Q: A tryptophan sits in a strand of this site on vitellogenin-6, a yolk protein of Caenorhabditis elegans. How does the starting nanobody meet it?

Target: ANCVVKSTKINTFDQVAYRNQFTPCYSVLAKDCGSEKSEPRFVVLMKKINEKKEWKNVKVVYGENEIEMYKTEEGLICRVNGEEIEYQPESEIEKKQYNIIWLNKNTLKFDSDDVTVQFDGVNARIHLSALYRNQQCGLCGHYDNEKETEFYDAENQENTIPKFAKSYLYKDSKCN

Starting binder: EVQLLESGGGLVQPGGSLRLSCAASGFTFSEYYMSWVRQAPGKGPEWVSGISTSGGSTYYADSVKGRFTISRDNSKNTLYLQMNSLRAEDTAVYYCARGITMVYGSYFDPRGQGTLVTVSS

Co-folded model of the target and the binder:
């Protein structure tokens, strides 16, 4: 299942489309919500980083690792645990439970058994393993094959969608 | 959808050569970096070589530098790997993949069947 996230539109894992505006604060796109007693296996976050351009920052928290992808004037940047990486492969590579792949100059992919995130600096495509059916939450919906419950007892009212979206703002010191 | 079809493998003696091909379809081949990845019996995947969209930049794992040459023909949607001076340790199933891996883990989801290269006396 795929969630497609564009600047003003999200098409969820259950193929429900709605309008959303990103802010300079992270929003949760997709998150492992199935393990209440343990840390989530993944969290995928997105925020806007430029007022004049539709540039975004995507962060993938995967186990103990934090992968950040974002666009700059010089191009698309990837950081792993705060350290910028380049697409020059090296023979001495520590094995991880995920891959980071340059698909081309303008597109990165985070790839794992659980979640795949393809990102071009503006838009993202998120793929989840079927194992997360009924176990994921976020702006990409609940992946429960139920369009009527996509927004948590959703009513077909605009204030229901804004309340849903606000509930997935990620709390940090500058974002309440 | 995205399809990658590897061919050209076989049985060869040490010191021999093989040329692998990867036919691509279902996407705009010229817009993607490409790689070769191999998997030896009982071992995890190993990135072998990568190439830029135009073919102007090529990259190699230390284990194959000087012996293998990656290339592409965008008019034929085909990726190639010329393997010379083959050694027993080159025995593996070879896969092509979209992109150049920067952080290579134990995870690999091949799109094709791969092509078996066996280097044996």
């Amino acid at each position: 299942a795929n969630c497609v996230v564009k600047s003003t539109k999200i098409n969820t894992f259950d193929q429900v489309a709605y309008r959303n505006q990103f802010t300079p604060c992270y929003s949760v796109l997709a998150k492992d919500c199935g393990s209440e007693k343990s840390e989530p296996r993944f969290v995928v976050l997105m925020k806007k980083i430029n007022e004049k351009k539709e540039w975004k920052n995507v962060k993938v928290v995967y186990g103990e690792n934090e992968i950040e992808m974002y666009k700059t004037e010089e191009g698309l940047i990837c950081r792993v645990n705060g350290e910028e990486i380049e697409y020059q492969p090296e023979s001495e590579i520590e094995k991880k439970q995920y891959n980071i792949i340059w698909l081309n100059k303008n597109t990165l992919k985070f790839d794992s058994d659980d979640v795949t995130v393809q990102f071009d600096g503006v838009n993202a495509r998120i793929h989840l393993s079927a194992l997360y059916r009924n176990q994921q939450c976020g702006l990409c919906g609940h992946y429960d094959n139920e369009k009527e419950t996509e927004f948590y007892d959703a009513e077909n009212q605009e204030n229901t969608i804004p309340k849903f979206a606000k509930s997935y703002l990620y709390k940090d010191s500058k974002c309440n | 959808e995205v399809q990658l079809l590897e061919s050209g493998g076989g049985l060869v003696q040490p010191g021999g050569s093989l040329r692998l091909s990867c036919a691509a379809s279902g996407f705009t081949f010229s817009e993607y970096y490409m790689s070769w990845v191999r998997q030896a019996p009982g071992k995890g995947p190993e990135w072998v070589s990568g190439i830029s969209t135009s073919g102007g930049s090529t990259y190699y794992a230390d284990s194959v530098k000087g012996r293998f040459t990656i290339s592409r023909d965008n008019s034929k949607n085909t990726l190639y790997l010329q393997m010379n001076s083959l050694r027993a340790e080159d025995t593996a199933v070879y896969y092509c993949a979209r992109g150049i891996t920067m952080v290579y883990g134990s995870y690999f989801d091949p799109r094709g069947q791969g092509t078996l290269v066996t280097v044996s006396s």

A: The structures and the changes in binding are all computed, not measured. With each chain numbered sequentially, that tryptophan is target W102. The binder's CDR3 loop hydrogen-bonds along its strand, backbone to backbone, while binder Y33 and M102 rest against it.

Q: In CDR3, V103 touches target K96 and I100, Y104 grazes target E94, K96 and Y98, and P110 has no steady contact. True or false: V103I+Y104R+P110Y weakens binding.

A: True, predicted binding is far weaker, so the starting design stays. No reliable pose emerges to show which mutation is responsible.

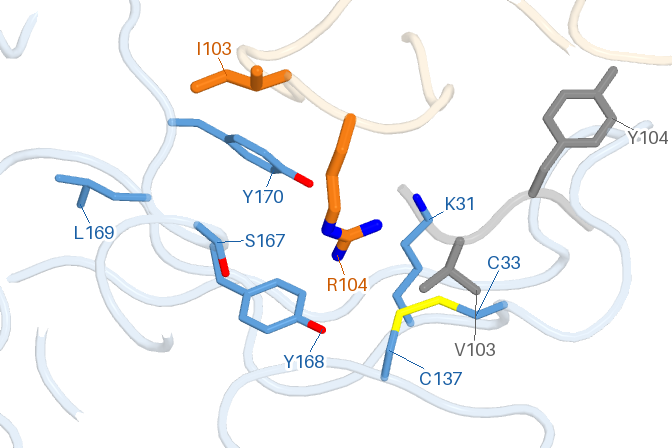
Y104R and V103I with target K31, Y168 and Y170; old side chains are gray, new ones orange and target residues blue. Here and below, any dashes link polar atoms that lie close in one sampled model; the discussion ignores those that don't recur across predictions.

Q: In CDR2, Y59 lies against target Y87 and P89, while CDR3's T101 meets target N99. Does Y59L+T101E retain, exceed or fall short of the starting binding?

A: It is predicted to fall far short and is dropped. Its placement is uncertain; losing an aromatic contact or putting a charge against the strand might be the cause.

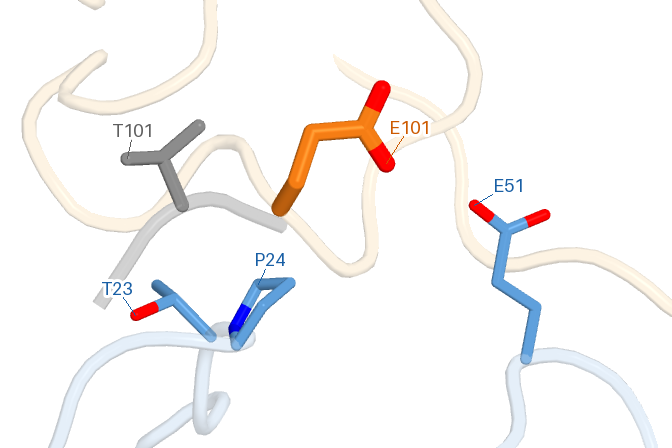
T101E with target T23, P24 and E51.

Q: CDR1's Y32 rests on target L103. Would changing it along with those two CDR3 positions, as Y32H+T101W+Y104R, make the binder better?

A: Probably, yes: predicted binding improves, making this the current lead. Binder W101 hydrogen-bonds to target N99 and covers N99 and I101, while binder R104 reaches target Y87 and H32 only brushes target L103. Binder G105 gains a backbone bond to target Y98. Broader coverage of the strand may help, though no mutation is isolated.

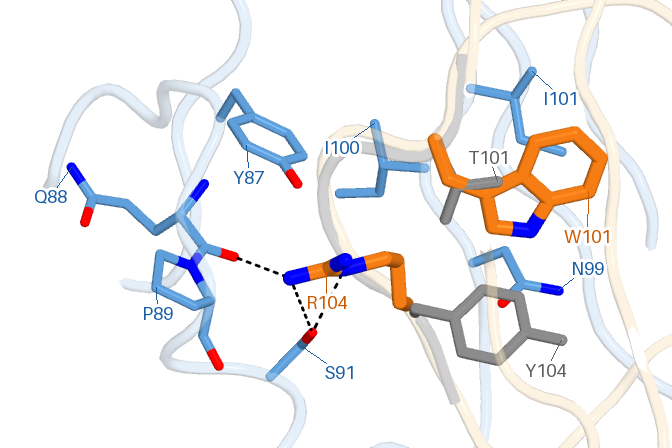
Y104R and T101W with target Y87, N99 and I101.

Q: Framework D62 has no steady contact, unlike W101 on that strand. True or false: D62A+W101Y weakens binding.

A: False; modelled binding barely shifts, and the current lead stays. Binder Y101 loses the hydrogen bond but still covers target N99 and I101, suggesting a smaller ring suffices. Binder A62 grazes target E90.

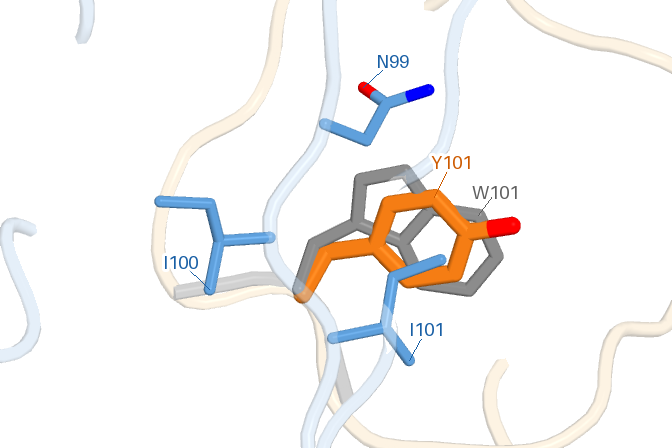
W101Y with target N99, I100 and I101.

Q: In CDR3, G99 skims target I101, W102 and L103. Binder M102 nestles among target I85, E86, Y87 and W102, pairing backbones with target I100. How does G99V+M102W compare with the current lead?

A: It falls far short in the prediction and is discarded. There is no dependable pose, but crowding at either position is plausible.

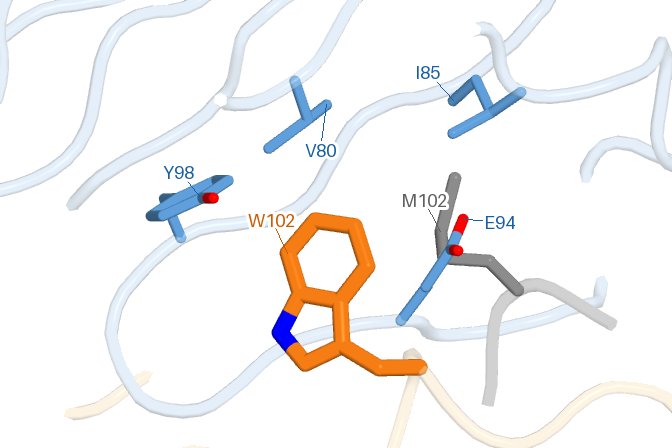
M102W with target V80, I85, E94 and Y98.

Q: CDR2's T53 has no steady partner, while binder V103 now touches target K96, Y98 and I100. Would T53D+W101Y+V103I be better?

A: Probably, yes; it is predicted to bind better and becomes the current lead. Binder I103 additionally reaches target I85, Y101 keeps the packing on the strand, and D53 finds no partner. The longer isoleucine may fill space better, but the credit cannot be divided.

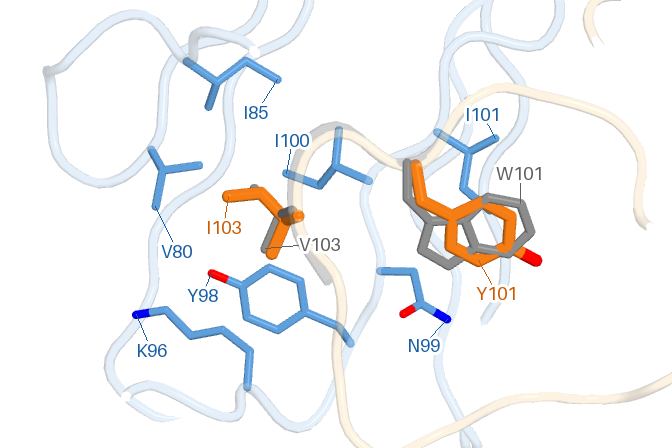
V103I and W101Y with target I85, Y98, N99 and I101.

Q: Binder M102 still sits among target I85, Y87 and W102. True or false: M102K alone weakens binding.

A: True, computed binding is far weaker, with no trustworthy pose, so methionine stays. This largely hydrophobic pocket probably cannot compensate for burying a charge.

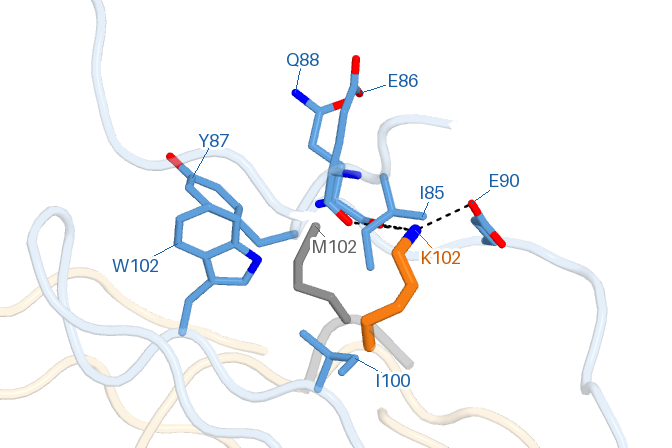
M102K with target I85, Y87 and W102.

Q: Binder D62 now brushes target P89. Does D62A alone retain, exceed or fall short of the current lead's binding?

A: It is expected to retain it, and is not carried forward. Alanine makes no lasting contact, suggesting the aspartate contributes little.

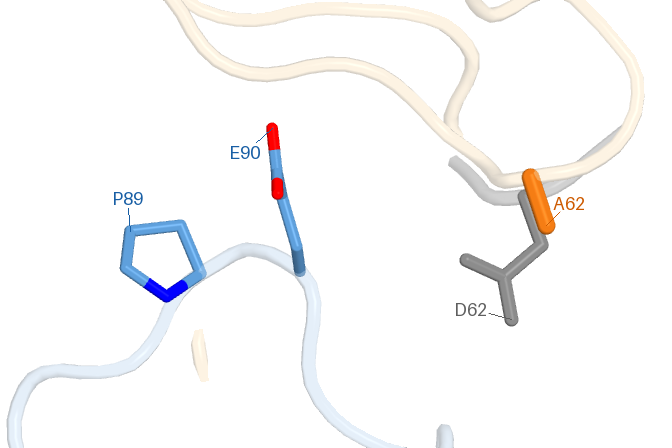
D62A with target P89 and E90.

Q: CDR3's D109 has no stable contact with the target. Would D109E help?

A: Probably not; predicted binding is worse, so aspartate stays. Glutamate makes no steady contact either, but binder M102 loses target E86 and Y87, and framework E46 approaches the like-charged target E90. An indirect shift in the loop or pose may explain it.

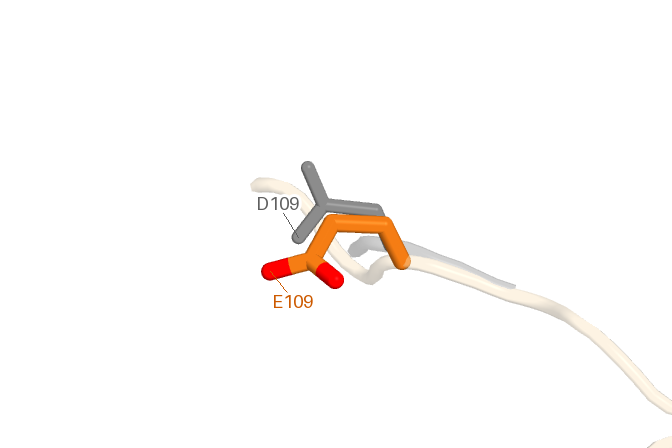
D109E, with no target residue close enough to draw.

Q: Binder M102 occupies its pocket, and I103 reaches target I85. True or false: D62A+M102F+I103V weakens binding.

A: False; predicted binding hardly moves, and the current lead stands. Binder F102 and V103 keep their predecessors' partners, and A62 makes a backbone bond to target P89. The pocket seems to accept phenylalanine, and isoleucine looks dispensable next door.

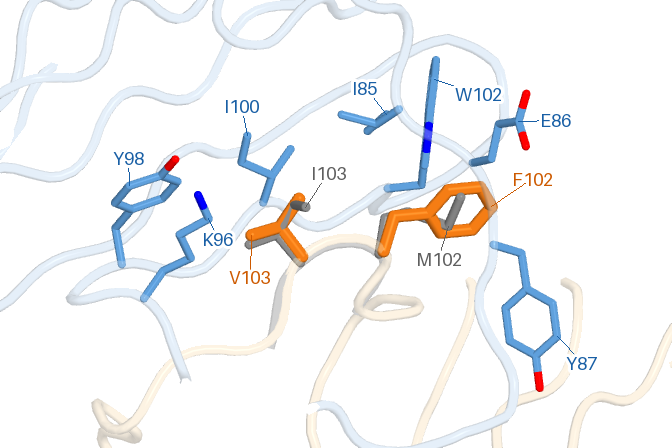
M102F and I103V with target I85, Y87, I100 and W102.

Q: Binder R104 hydrogen-bonds to the backbone of target Q88. Does M102F+I103V+R104W match, beat or trail the current lead?

A: This candidate roughly matches its computed binding and is not kept. Binder W104 leans on target P89 and F102 gains a backbone bond to target Q88, while binder V103 keeps only target I100. Gains and losses may cancel.

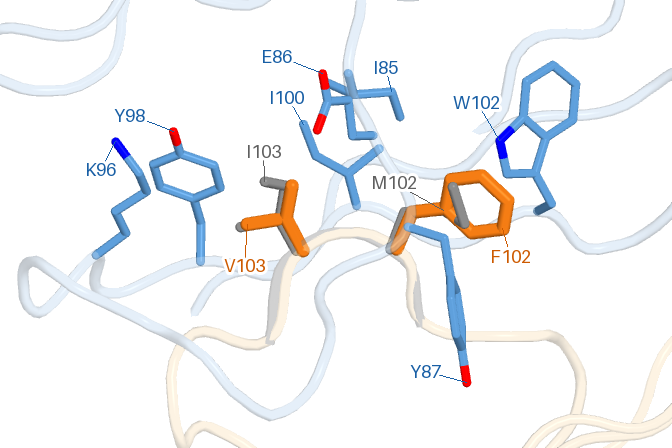
M102F and I103V with target Y87, Y98, I100 and W102.

Q: Would D62K, at the framework position skimming target P89, make the binder better?

A: Probably, though the predicted gain is slight. It becomes the current lead. Binder K62 just reaches target E92, and binder W47 and Y59 settle against target P89. Since alanine makes no difference, a positive charge near target E90 and E92 may matter more than removing the acid.

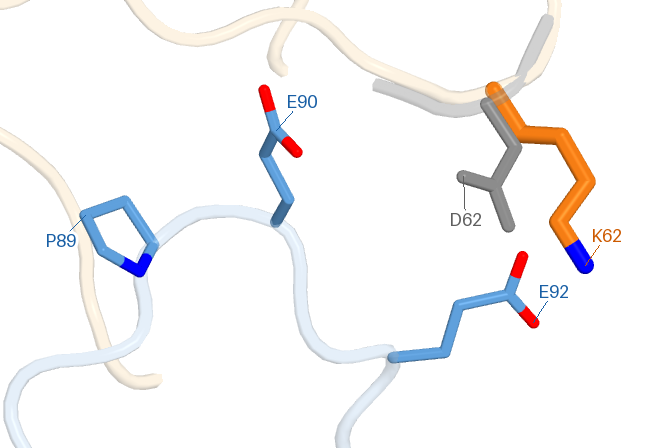
D62K with target P89, E90 and E92.

Q: Binder H32 grazes target L103, K62 grazes target E92, and I103 contacts target I85, I93, K96, Y98 and I100. True or false: H32Y+K62A+I103V weakens binding.

A: False; modelled binding is about the same, so the current lead remains. Binder Y32 sits more firmly on target L103, A62 brushes target E90, and V103 keeps only target Y98 and I100. These may offset one another, or each may matter little.

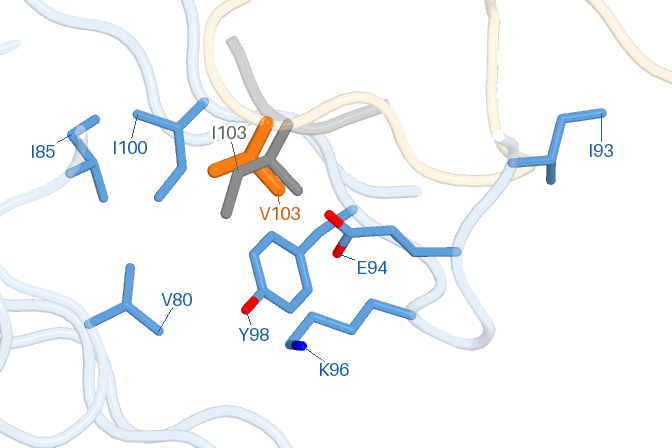
I103V with target I85, I93, Y98 and I100.

Q: The binder's own I100, in CDR3, rests on target P89 and pairs backbones with target W102. Does I100S retain, exceed or fall short of the current lead's binding?

A: It is predicted to fall far short, without a convincing pose, and is dropped. Serine could make the same backbone bond, so the loss probably reflects the missing hydrophobic side chain.

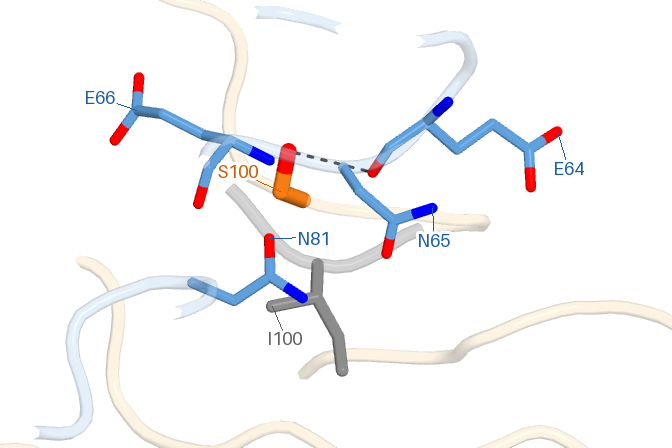
I100S with target E64, N65, E66 and N81.

Q: Which candidate is best overall?

A: The one carrying Y32H+T53D+D62K+T101Y+V103I+Y104R. It has a confidently modelled interface and is predicted to bind far better than the start.

Final binder: EVQLLESGGGLVQPGGSLRLSCAASGFTFSEHYMSWVRQAPGKGPEWVSGISDSGGSTYYAKSVKGRFTISRDNSKNTLYLQMNSLRAEDTAVYYCARGIYMIRGSYFDPRGQGTLVTVSS

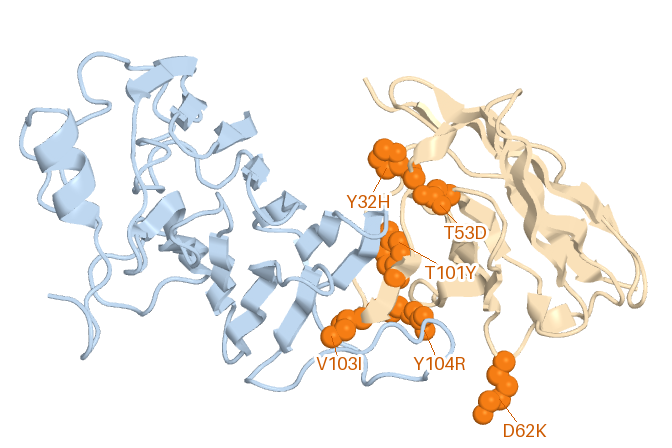
The final complex, with the target pale blue, the binder pale orange and side chains that differ from the start as orange spheres.

Q: What does this target want from a binder?

A: The predictions favor a CDR3 that pairs backbones with target I100 and W102, flanked by binder Y33 on target W102 through K105 and binder Y107 on target D111 through D113. On the binder, they favor hydrophobic isoleucine at 100, an aromatic ring at 101, methionine or phenylalanine at 102, and isoleucine or valine at 103. Position 104 looks permissive, and lysine at 62 helps slightly near the target's acidic loop.

They disfavor I100S, M102K and even the conservative D109E. The pairs Y59L+T101E and G99V+M102W are also best avoided, though neither is separated into its parts. P110Y is suspect by inference, since both its companion mutations appear in the best design.